An arginine stands out at this site on the target, a restriction endonuclease, where it offers a positive charge beside a patch of nonpolar side chains. The binder is a 63-residue minibinder.

Target sequence: MDKDLQTTLATILSQYQNSFINKVYVDENEDYDILMNVFSLTPDMKRENRQYWGRELGMCWQLIVTRICQYTCDNFQPALKIDNDEPCDLIVGQYAIDTKYRIGSGDSGTLKKFRYYGNLLSNRGYIPTLLILRNDNLPAAIQACISGRWNILTGTASLDFIQQISGFDIKFFLESNAGKYAVRSNT

Starting binder: MSEKYKQMSLEELIEEYRKLRDYLRENVPGLEKLPDDKESYTREDYVLFLEILYESREENLRR

Backbone model:
């Protein structure tokens, strides 16, 4: 086997070893949230495939927020791209809004990017605003976002903000639909 | 991850974090909202806090 190839492959393995060792995560707690209630999704069901549910609920949350703002806010703009970066999901007037379901993991480099994006948006005159549906987020991610001047709104505060800027009572809407979109048959 | 922080005790990390946080709250506009730490935070949390927040201090000193 080529000695140069073996060295290259070993370098790749070492890079990923360092990435895995430096990654921090905090397991999701057992609390229900407003989206779980809409879909009758239990903590046990999420535990079966946390990455799948986290990804899908994150996309669901982003789409809901984006559509509400798109239909209700005259000053709505879609995702902002700055050079090679997309630092937020949508713009409403002076608010540069990013959405997350939950931030459960990160490493030093990834978390510094949250800080970078917030400062990038602030330097352009926006108010960076991070809407996180869950309350149980990685503490270092919260610190990183604050250091990037993100206005961080979690749980109920994120729902209240959407109502404030859009006039749409998202909390009432989602609560009124609890259980109506169950994702698993009860037996 | 800084070799300096790997050699510090948890108590030393907490003290360094609190000094850095207090400096940033007072001297960097927009960082007044940096939160108090919680008893549940781990050693790894404090190392990450320091690595992330230290960059903000260095940027402020260059300005």
């Amino acid at each position: 086997m080529d000695k140069d190839l073996q060295t290259t492959l070993a370098t790749i393995l070492s890079q990923y070893q360092n990435s895995f060792i430096n990654k921090v995560y905090v397991d999701e707690n057992e609390d229900y949230d407003i989206l779980m209630n809409v879909f009758s999704l239990t903590p046990d069901m999420k535990r079966e495939n946390r990455q799948y549910w986290g990804r899908e609920l994150g996309m669901c949350w982003q789409l809901i927020v984006t559509r509400i703002c798109q239909y209700t806010c005259d000053n709505f703009q879609p995702a902002l791209k700055i050079d090679n970066d997309e630092p937020c999901d949508l713009i409403v007037g002076q608010y540069a809004i990013d959405t997350k379901y939950r931030i459960g993991s990160g490493d030093s480099g990834t978390l510094k990017k949250f800080r970078y994006y917030g400062n990038l948006l602030s330097n352009r005159g926006y108010i960076p605003t991070l809407l996180i549906l869950r309350n149980d987020n990685l503490p270092a991610a919260i610190q990183a976002c604050i250091s990037g001047r993100w206005n961080i709104l979690t749980g109920t505060a994120s729902l209240d903000f959407i109502q404030q800027i859009s006039g749409f009572d998202i909390k009432f809407f989602l609560e009124s639909n609890a259980g109506k979109y169950a994702v698993r048959s009860n037996t | 991850m800084s070799e300096k922080y790997k050699q510090m005790s948890l108590e030393e990390l907490i003290e360094e974090y609190r000094k850095l946080r207090d400096y940033l709250r007072e001297n960097v506009p927009g960082l007044e909202k940096l939160p108090d730490d919680k008893e549940s935070y781990t050693r790894e949390d404090y190392v990450l806090f320091l690595e992330i927040l230290y960059e903000s201090r260095e940027e402020n000193l260059r300005r």

All structures and outcomes here are computed predictions, and none comes from an experiment.

The arginine is target R115, initially paired with binder E55 and E59. On the same binder helix, the second, L48, F49 and I52 cover the patch around target L111, P139, A140 and A144. Each mutant carries replacements in the binder and is compared with its parent, the best design so far.

## Mutant 1: Y41Q, F49Y, I52V

After Y41Q, F49Y and I52V, does the binder attach better?

Prediction: No, it is expected to attach far less well. In the parent, loop residue Y41 rests on target P139, F49 on target P139, A140 and Q143, and I52 on target L111, A140 and A144. The mutant cannot be placed reliably. Added polarity and lost bulk may spoil this nonpolar fit, but the three effects are entangled. The parent stays.

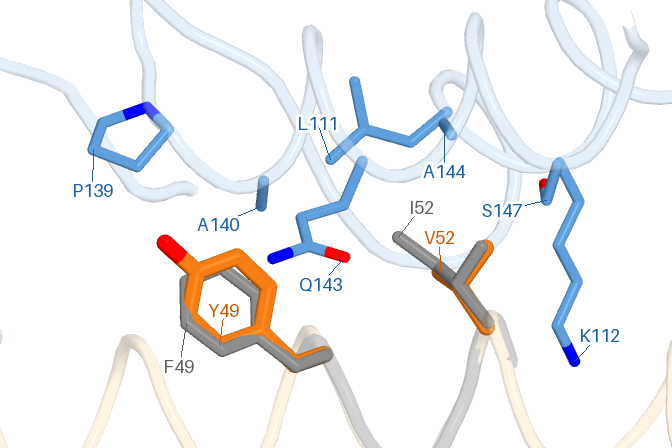
I52V and F49Y are laid onto the parent's pose near target L111, P139, A140 and A144, with old side chains gray, new ones orange and target residues blue. Here and below, any dashes link polar atoms that lie close in one sampled model; the text counts only contacts that most of the models share.

## Mutant 2: F49Y

Before F49Y alone goes on the order sheet, does it hurt binding?

Prediction: Yes, modelled binding suffers greatly, and the replacement is dropped. One added hydroxyl leaves the binder without a dependable position. The ring's seat against target P139, A140 and Q143 probably lacks room or a hydrogen-bond partner for that group.

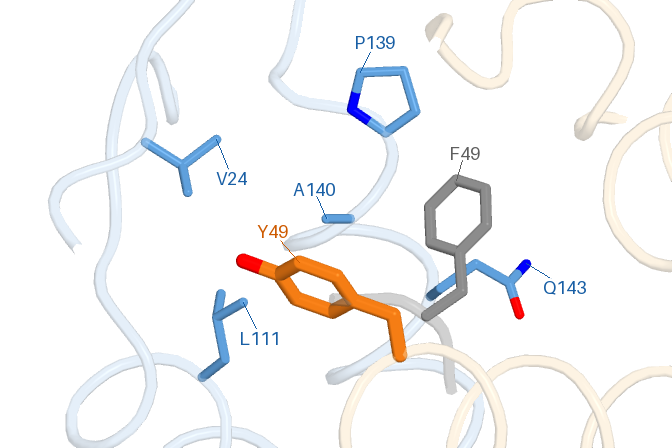
F49Y is shown with target P139, A140 and Q143.

## Mutant 3: G30W

How does G30W affect the bound state?

Prediction: The modelled bound state is stabilised. The loop glycine only grazes target I146 and R149, whereas tryptophan lies against R149 and hydrogen-bonds to the backbone of target S147. A broad aromatic ring suits arginine's flat, charged end, which may explain the gain. This mutant becomes the parent.

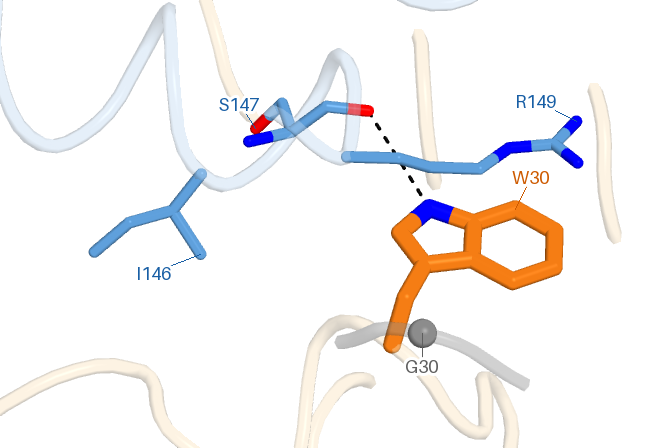
G30W is shown with target I146, S147 and R149.

## Mutant 4: W30Y, S56E

Is the W30Y, S56E mutant worth synthesizing for tighter binding?

Prediction: No, it is predicted to bind much worse. Y30 touches target S147 and R149 but lacks tryptophan's hydrogen bond. On the second helix, S56 hardly reaches the target, while E56 forms a salt bridge with target R115. Binder Y17 also stops leaning on target Q143. A new charge pair evidently guarantees nothing, though neither replacement can be blamed alone. Neither is kept.

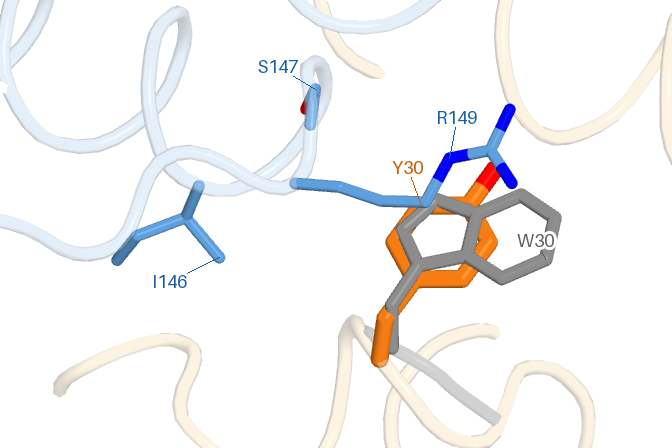
W30Y appears beside target I146, S147 and R149.

## Mutant 5: W30G, L31Y

Imagine the parent with only W30G and L31Y changed. How would its affinity compare?

Prediction: Computed affinity is far lower, so the parent stands. W30's ring against target R149 is removed, L31 on target I146 and S147 is enlarged, and no clear binding arrangement emerges. This sequence is simply the starting binder plus L31Y, which suggests that tyrosine fits this loop position poorly.

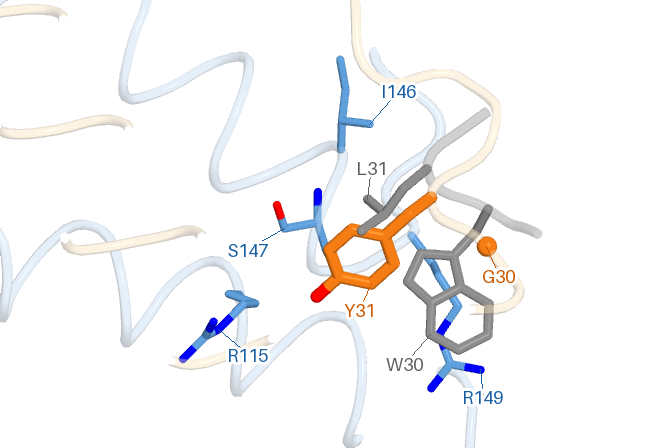
L31Y and W30G appear with target I146, S147 and R149.

## Mutant 6: F49D, L53T

Does the binder attach better after F49D and L53T?

Prediction: No, modelled attachment is far weaker, and both are discarded. The parent's F49 covers target P139, A140 and Q143, while L53, a helical turn along, just brushes target Q143 and S147. The mutant has no trustworthy placement. Putting a charge on a largely nonpolar surface is a likely cost, although L53T may contribute.

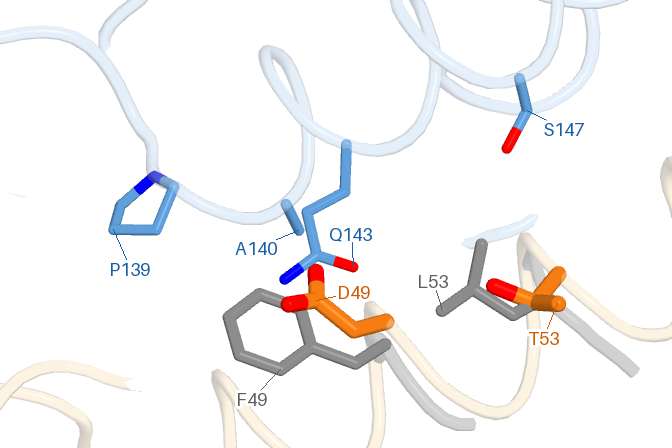
F49D and L53T are laid onto the parent's pose by target P139, A140, Q143 and S147.

## Mutant 7: K38E, S56D

Before ordering K38E with S56D, should we expect binding to suffer?

Prediction: No, the pair is predicted to help greatly. Where S56 makes only glancing contact, D56 forms a salt bridge with target R115 and a hydrogen bond to target S147. Loop position 38 has no lasting contact before or after. Binder F49 and L53 gain contacts with target Q143, and I52 with target K112, while binder Y17 leaves the interface and W30 loses its hydrogen bond. Aspartate's two partners offer the likeliest explanation, but it is not tested alone. Both replacements carry forward.

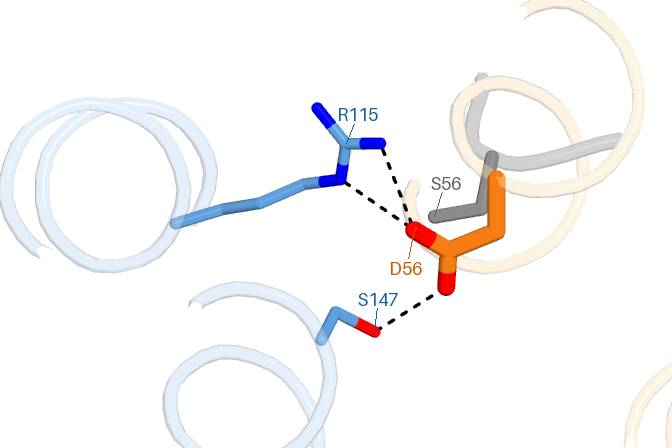
S56D is shown with target R115 and S147.

## Mutant 8: E44K, E55Q, N60H

What do E44K, E55Q and N60H do to the bound state?

Prediction: They stabilise the computed complex. All three sit on the second helix. E44 skims target V24, whereas K44 rests against it and hydrogen-bonds to the backbone of target I21, plausibly because lysine is long and can donate to a carbonyl. Q55 gives up salt bridges to target K112 and R115 but lies against the latter. Position 60 holds no steady contact either way. The credit cannot be divided, and all three enter the parent.

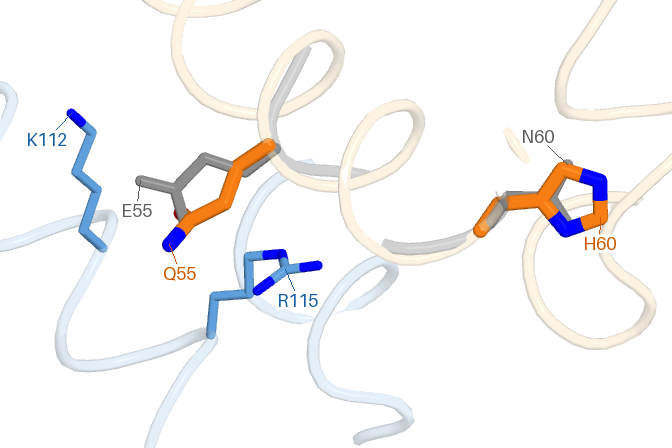
E55Q and N60H are shown with target K112 and R115.

## Mutant 9: W30G, D56Q

If tighter binding is the goal, is W30G with D56Q worth making?

Prediction: No, binding is expected to be far worse. The mutant lacks both the ring against target R149 and the carboxylate linking target R115 and S147, and its position becomes uncertain. Losing two supports together probably explains this. The parent is retained.

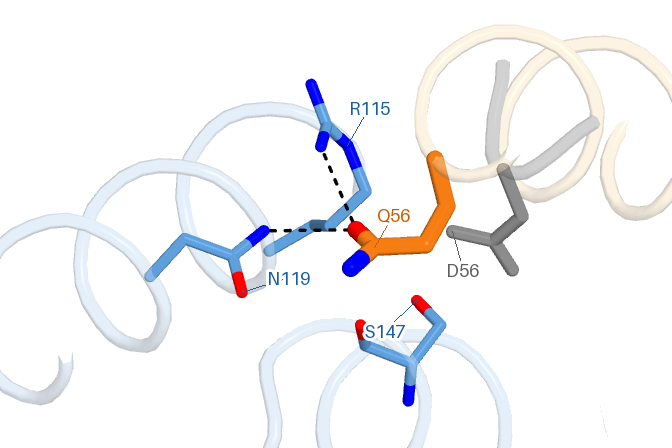
D56Q appears with target R115, N119 and S147.

## Mutant 10: Y41M, E59P

Suppose only Y41M and E59P distinguish a binder from the parent. How does its affinity compare?

Prediction: Predicted affinity is much lower, and neither is adopted. The parent's Y41 leans on target P139 and its E59 pairs with target R115; the mutant yields no reliable complex. Aromatic rings stack well on proline, and a proline at 59 removes a charge and may distort the helix, so either change could be responsible.

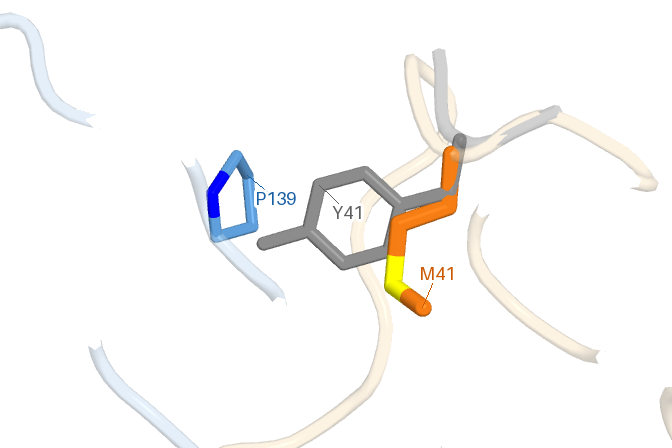
Y41M is laid onto the parent's pose beside target P139.

## Mutant 11: L31Y, E51Q, I52V

With L31Y, E51Q and I52V, does the binder hold on better?

Prediction: No, it is modelled to hold on far less well. In the parent, L31 meets target I146 and S147, E51 hydrogen-bonds to target S108, and I52 nestles among target L111, K112 and A144. The mutant's placement is too uncertain to assign contacts. L31Y is already suspect, and the shorter valine may leave a gap. Nothing carries forward.

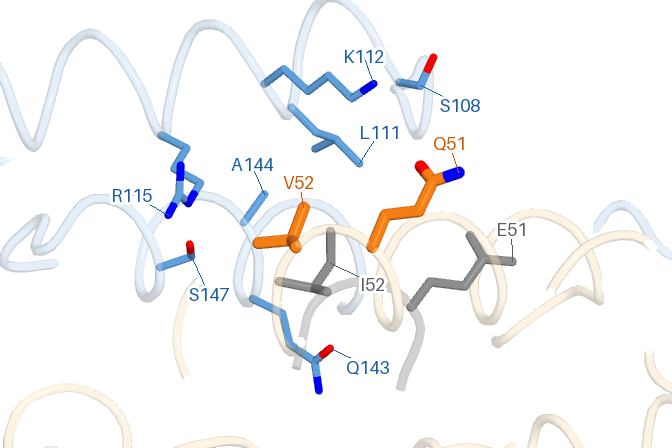
I52V and E51Q appear with target S108, L111, K112 and A144.

## Mutant 12: K4F, W30G, Q55E

Before K4F, W30G and Q55E are ordered together, do they hurt binding?

Prediction: Yes, computed binding suffers, so the parent remains. G30 loses the contact with target R149 and scarcely meets target I146. E55 still touches target R115, adding a salt bridge there and a contact with target K112. Loop position 4 has no steady partner in either form. The missing tryptophan is a plausible cause, given mutant 3. The steeper fall in mutant 9 also hints that D56 matters.

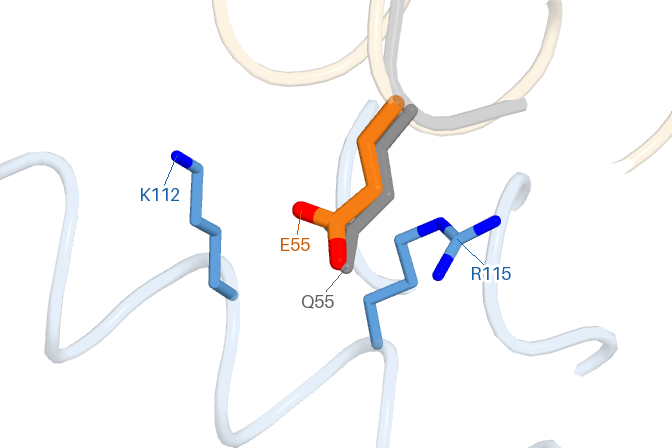
Q55E is shown with target K112 and R115.

## Mutant 13: K44E, H60D

How would you characterise the impact of K44E and H60D on the bound state?

Prediction: The modelled bound state is destabilised. E44 loses lysine's hydrogen bond to the backbone of target I21 and most of its contact with target V24. Neither residue at 60 engages the target steadily, so position 44 is the likelier cause, though unproven. Both are set aside.

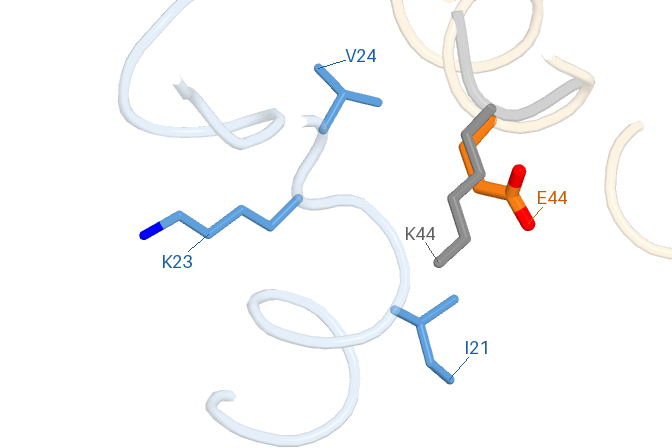
K44E appears with target I21, K23 and V24.

## Mutant 14: W30Y, Y41V, D56V

Does a mutant with W30Y, Y41V and D56V merit synthesis as a tighter binder?

Prediction: No, it is predicted to bind far worse. The side chains that meet target R149 and P139 shrink, and valine cannot reproduce D56's polar bonds to target R115 and S147. No convincing placement remains, and any of these changes could contribute. The parent is unchanged.

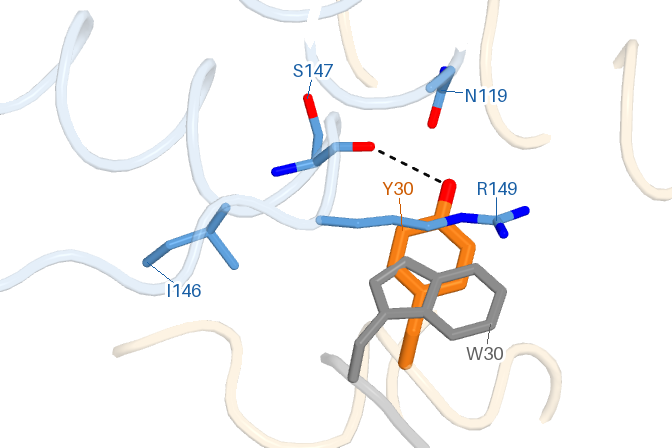
W30Y is shown near target I146, S147 and R149.

## Mutant 15: Y41F, Q55E, D56E

Picture the parent with just Y41F, Q55E and D56E. Where does its affinity stand?

Prediction: Modelled affinity is far below that of the parent, which is kept. F41 preserves the contact with target P139. E55 shifts from target R115 to a salt bridge with target K112, which binder I52 no longer touches. E56 still pairs with target R115 but loses the hydrogen bond to target S147. Glutamate may be too long here, consistent with mutant 4, although these modest contact changes do not fully explain so large a drop.

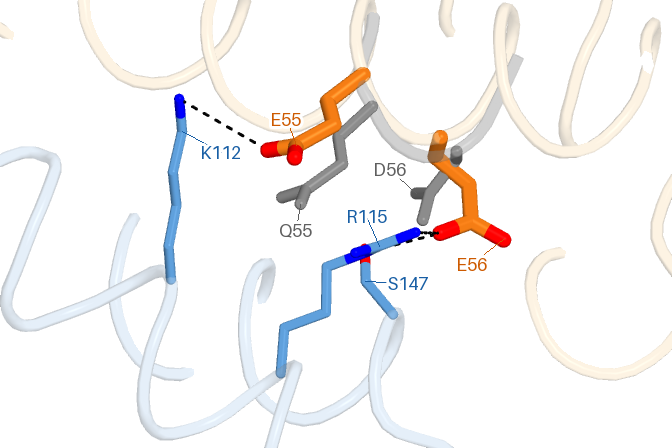
D56E and Q55E appear with target K112, R115 and S147.

## Mutant 16: F49M, E51D, I52E

Is attachment better after F49M, E51D and I52E?

Prediction: No, it is expected to be far poorer. M49 keeps phenylalanine's contacts, but the shorter D51 loses the hydrogen bond to target S108. E52 stays on target L111 and bonds to target R115, giving up target K112 and A144. Elsewhere, binder K44 loses its bond to target I21 and L48 leaves target S108, while binder W30 and D45 gain contacts with target S147 and P139, respectively. A charge within the nonpolar patch may outweigh those gains. None of the three is kept.

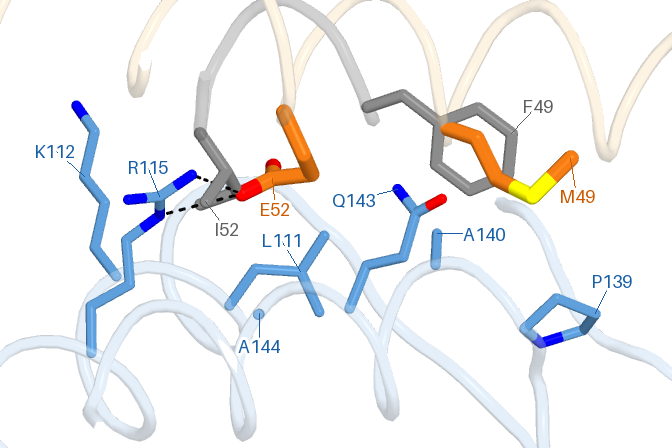
I52E and F49M appear with target L111, R115, P139, A140 and Q143.

## What the predictions favor

The best design overall is mutant 8: MSEKYKQMSLEELIEEYRKLRDYLRENVPWLEKLPDDEESYTRKDYVLFLEILYQDREEHLRR

It carries G30W, K38E, E44K, E55Q, S56D and N60H, and is predicted to bind far better than the starting binder, with a confidently modelled interface.

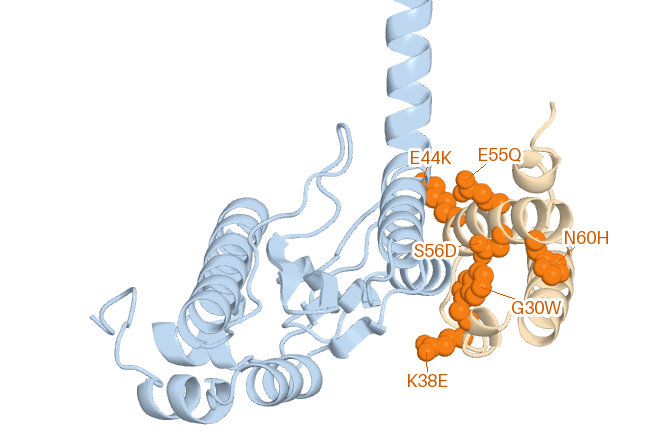
The whole final complex shows the target in pale blue and the binder in pale orange, with side chains that differ from the start as orange spheres.

The predictions favor a nonpolar helix face, binder L48, F49 and I52, over target L111, P139, A140 and A144. In the binder's loops, they favor tryptophan at 30 against target R149, leucine at 31 against target I146 and S147, and tyrosine at 41 on target P139.

Around this core, the preferred polar side chains are aspartate at 56 for target R115 and S147, lysine at 44 for the backbone of target I21, and glutamates at 51 and 59 for target S108 and R115, respectively. Glutamine serves at 55 without a salt bridge.

The clearest thing to avoid is tyrosine at binder position 49. The predictions also disfavor glycine at 30 and tyrosine at 31 and, less certainly because the evidence comes from combined replacements, charges at 49 or 52, glutamate at 56 and proline at 59. At this site, side-chain fit appears to count for more than extra salt bridges.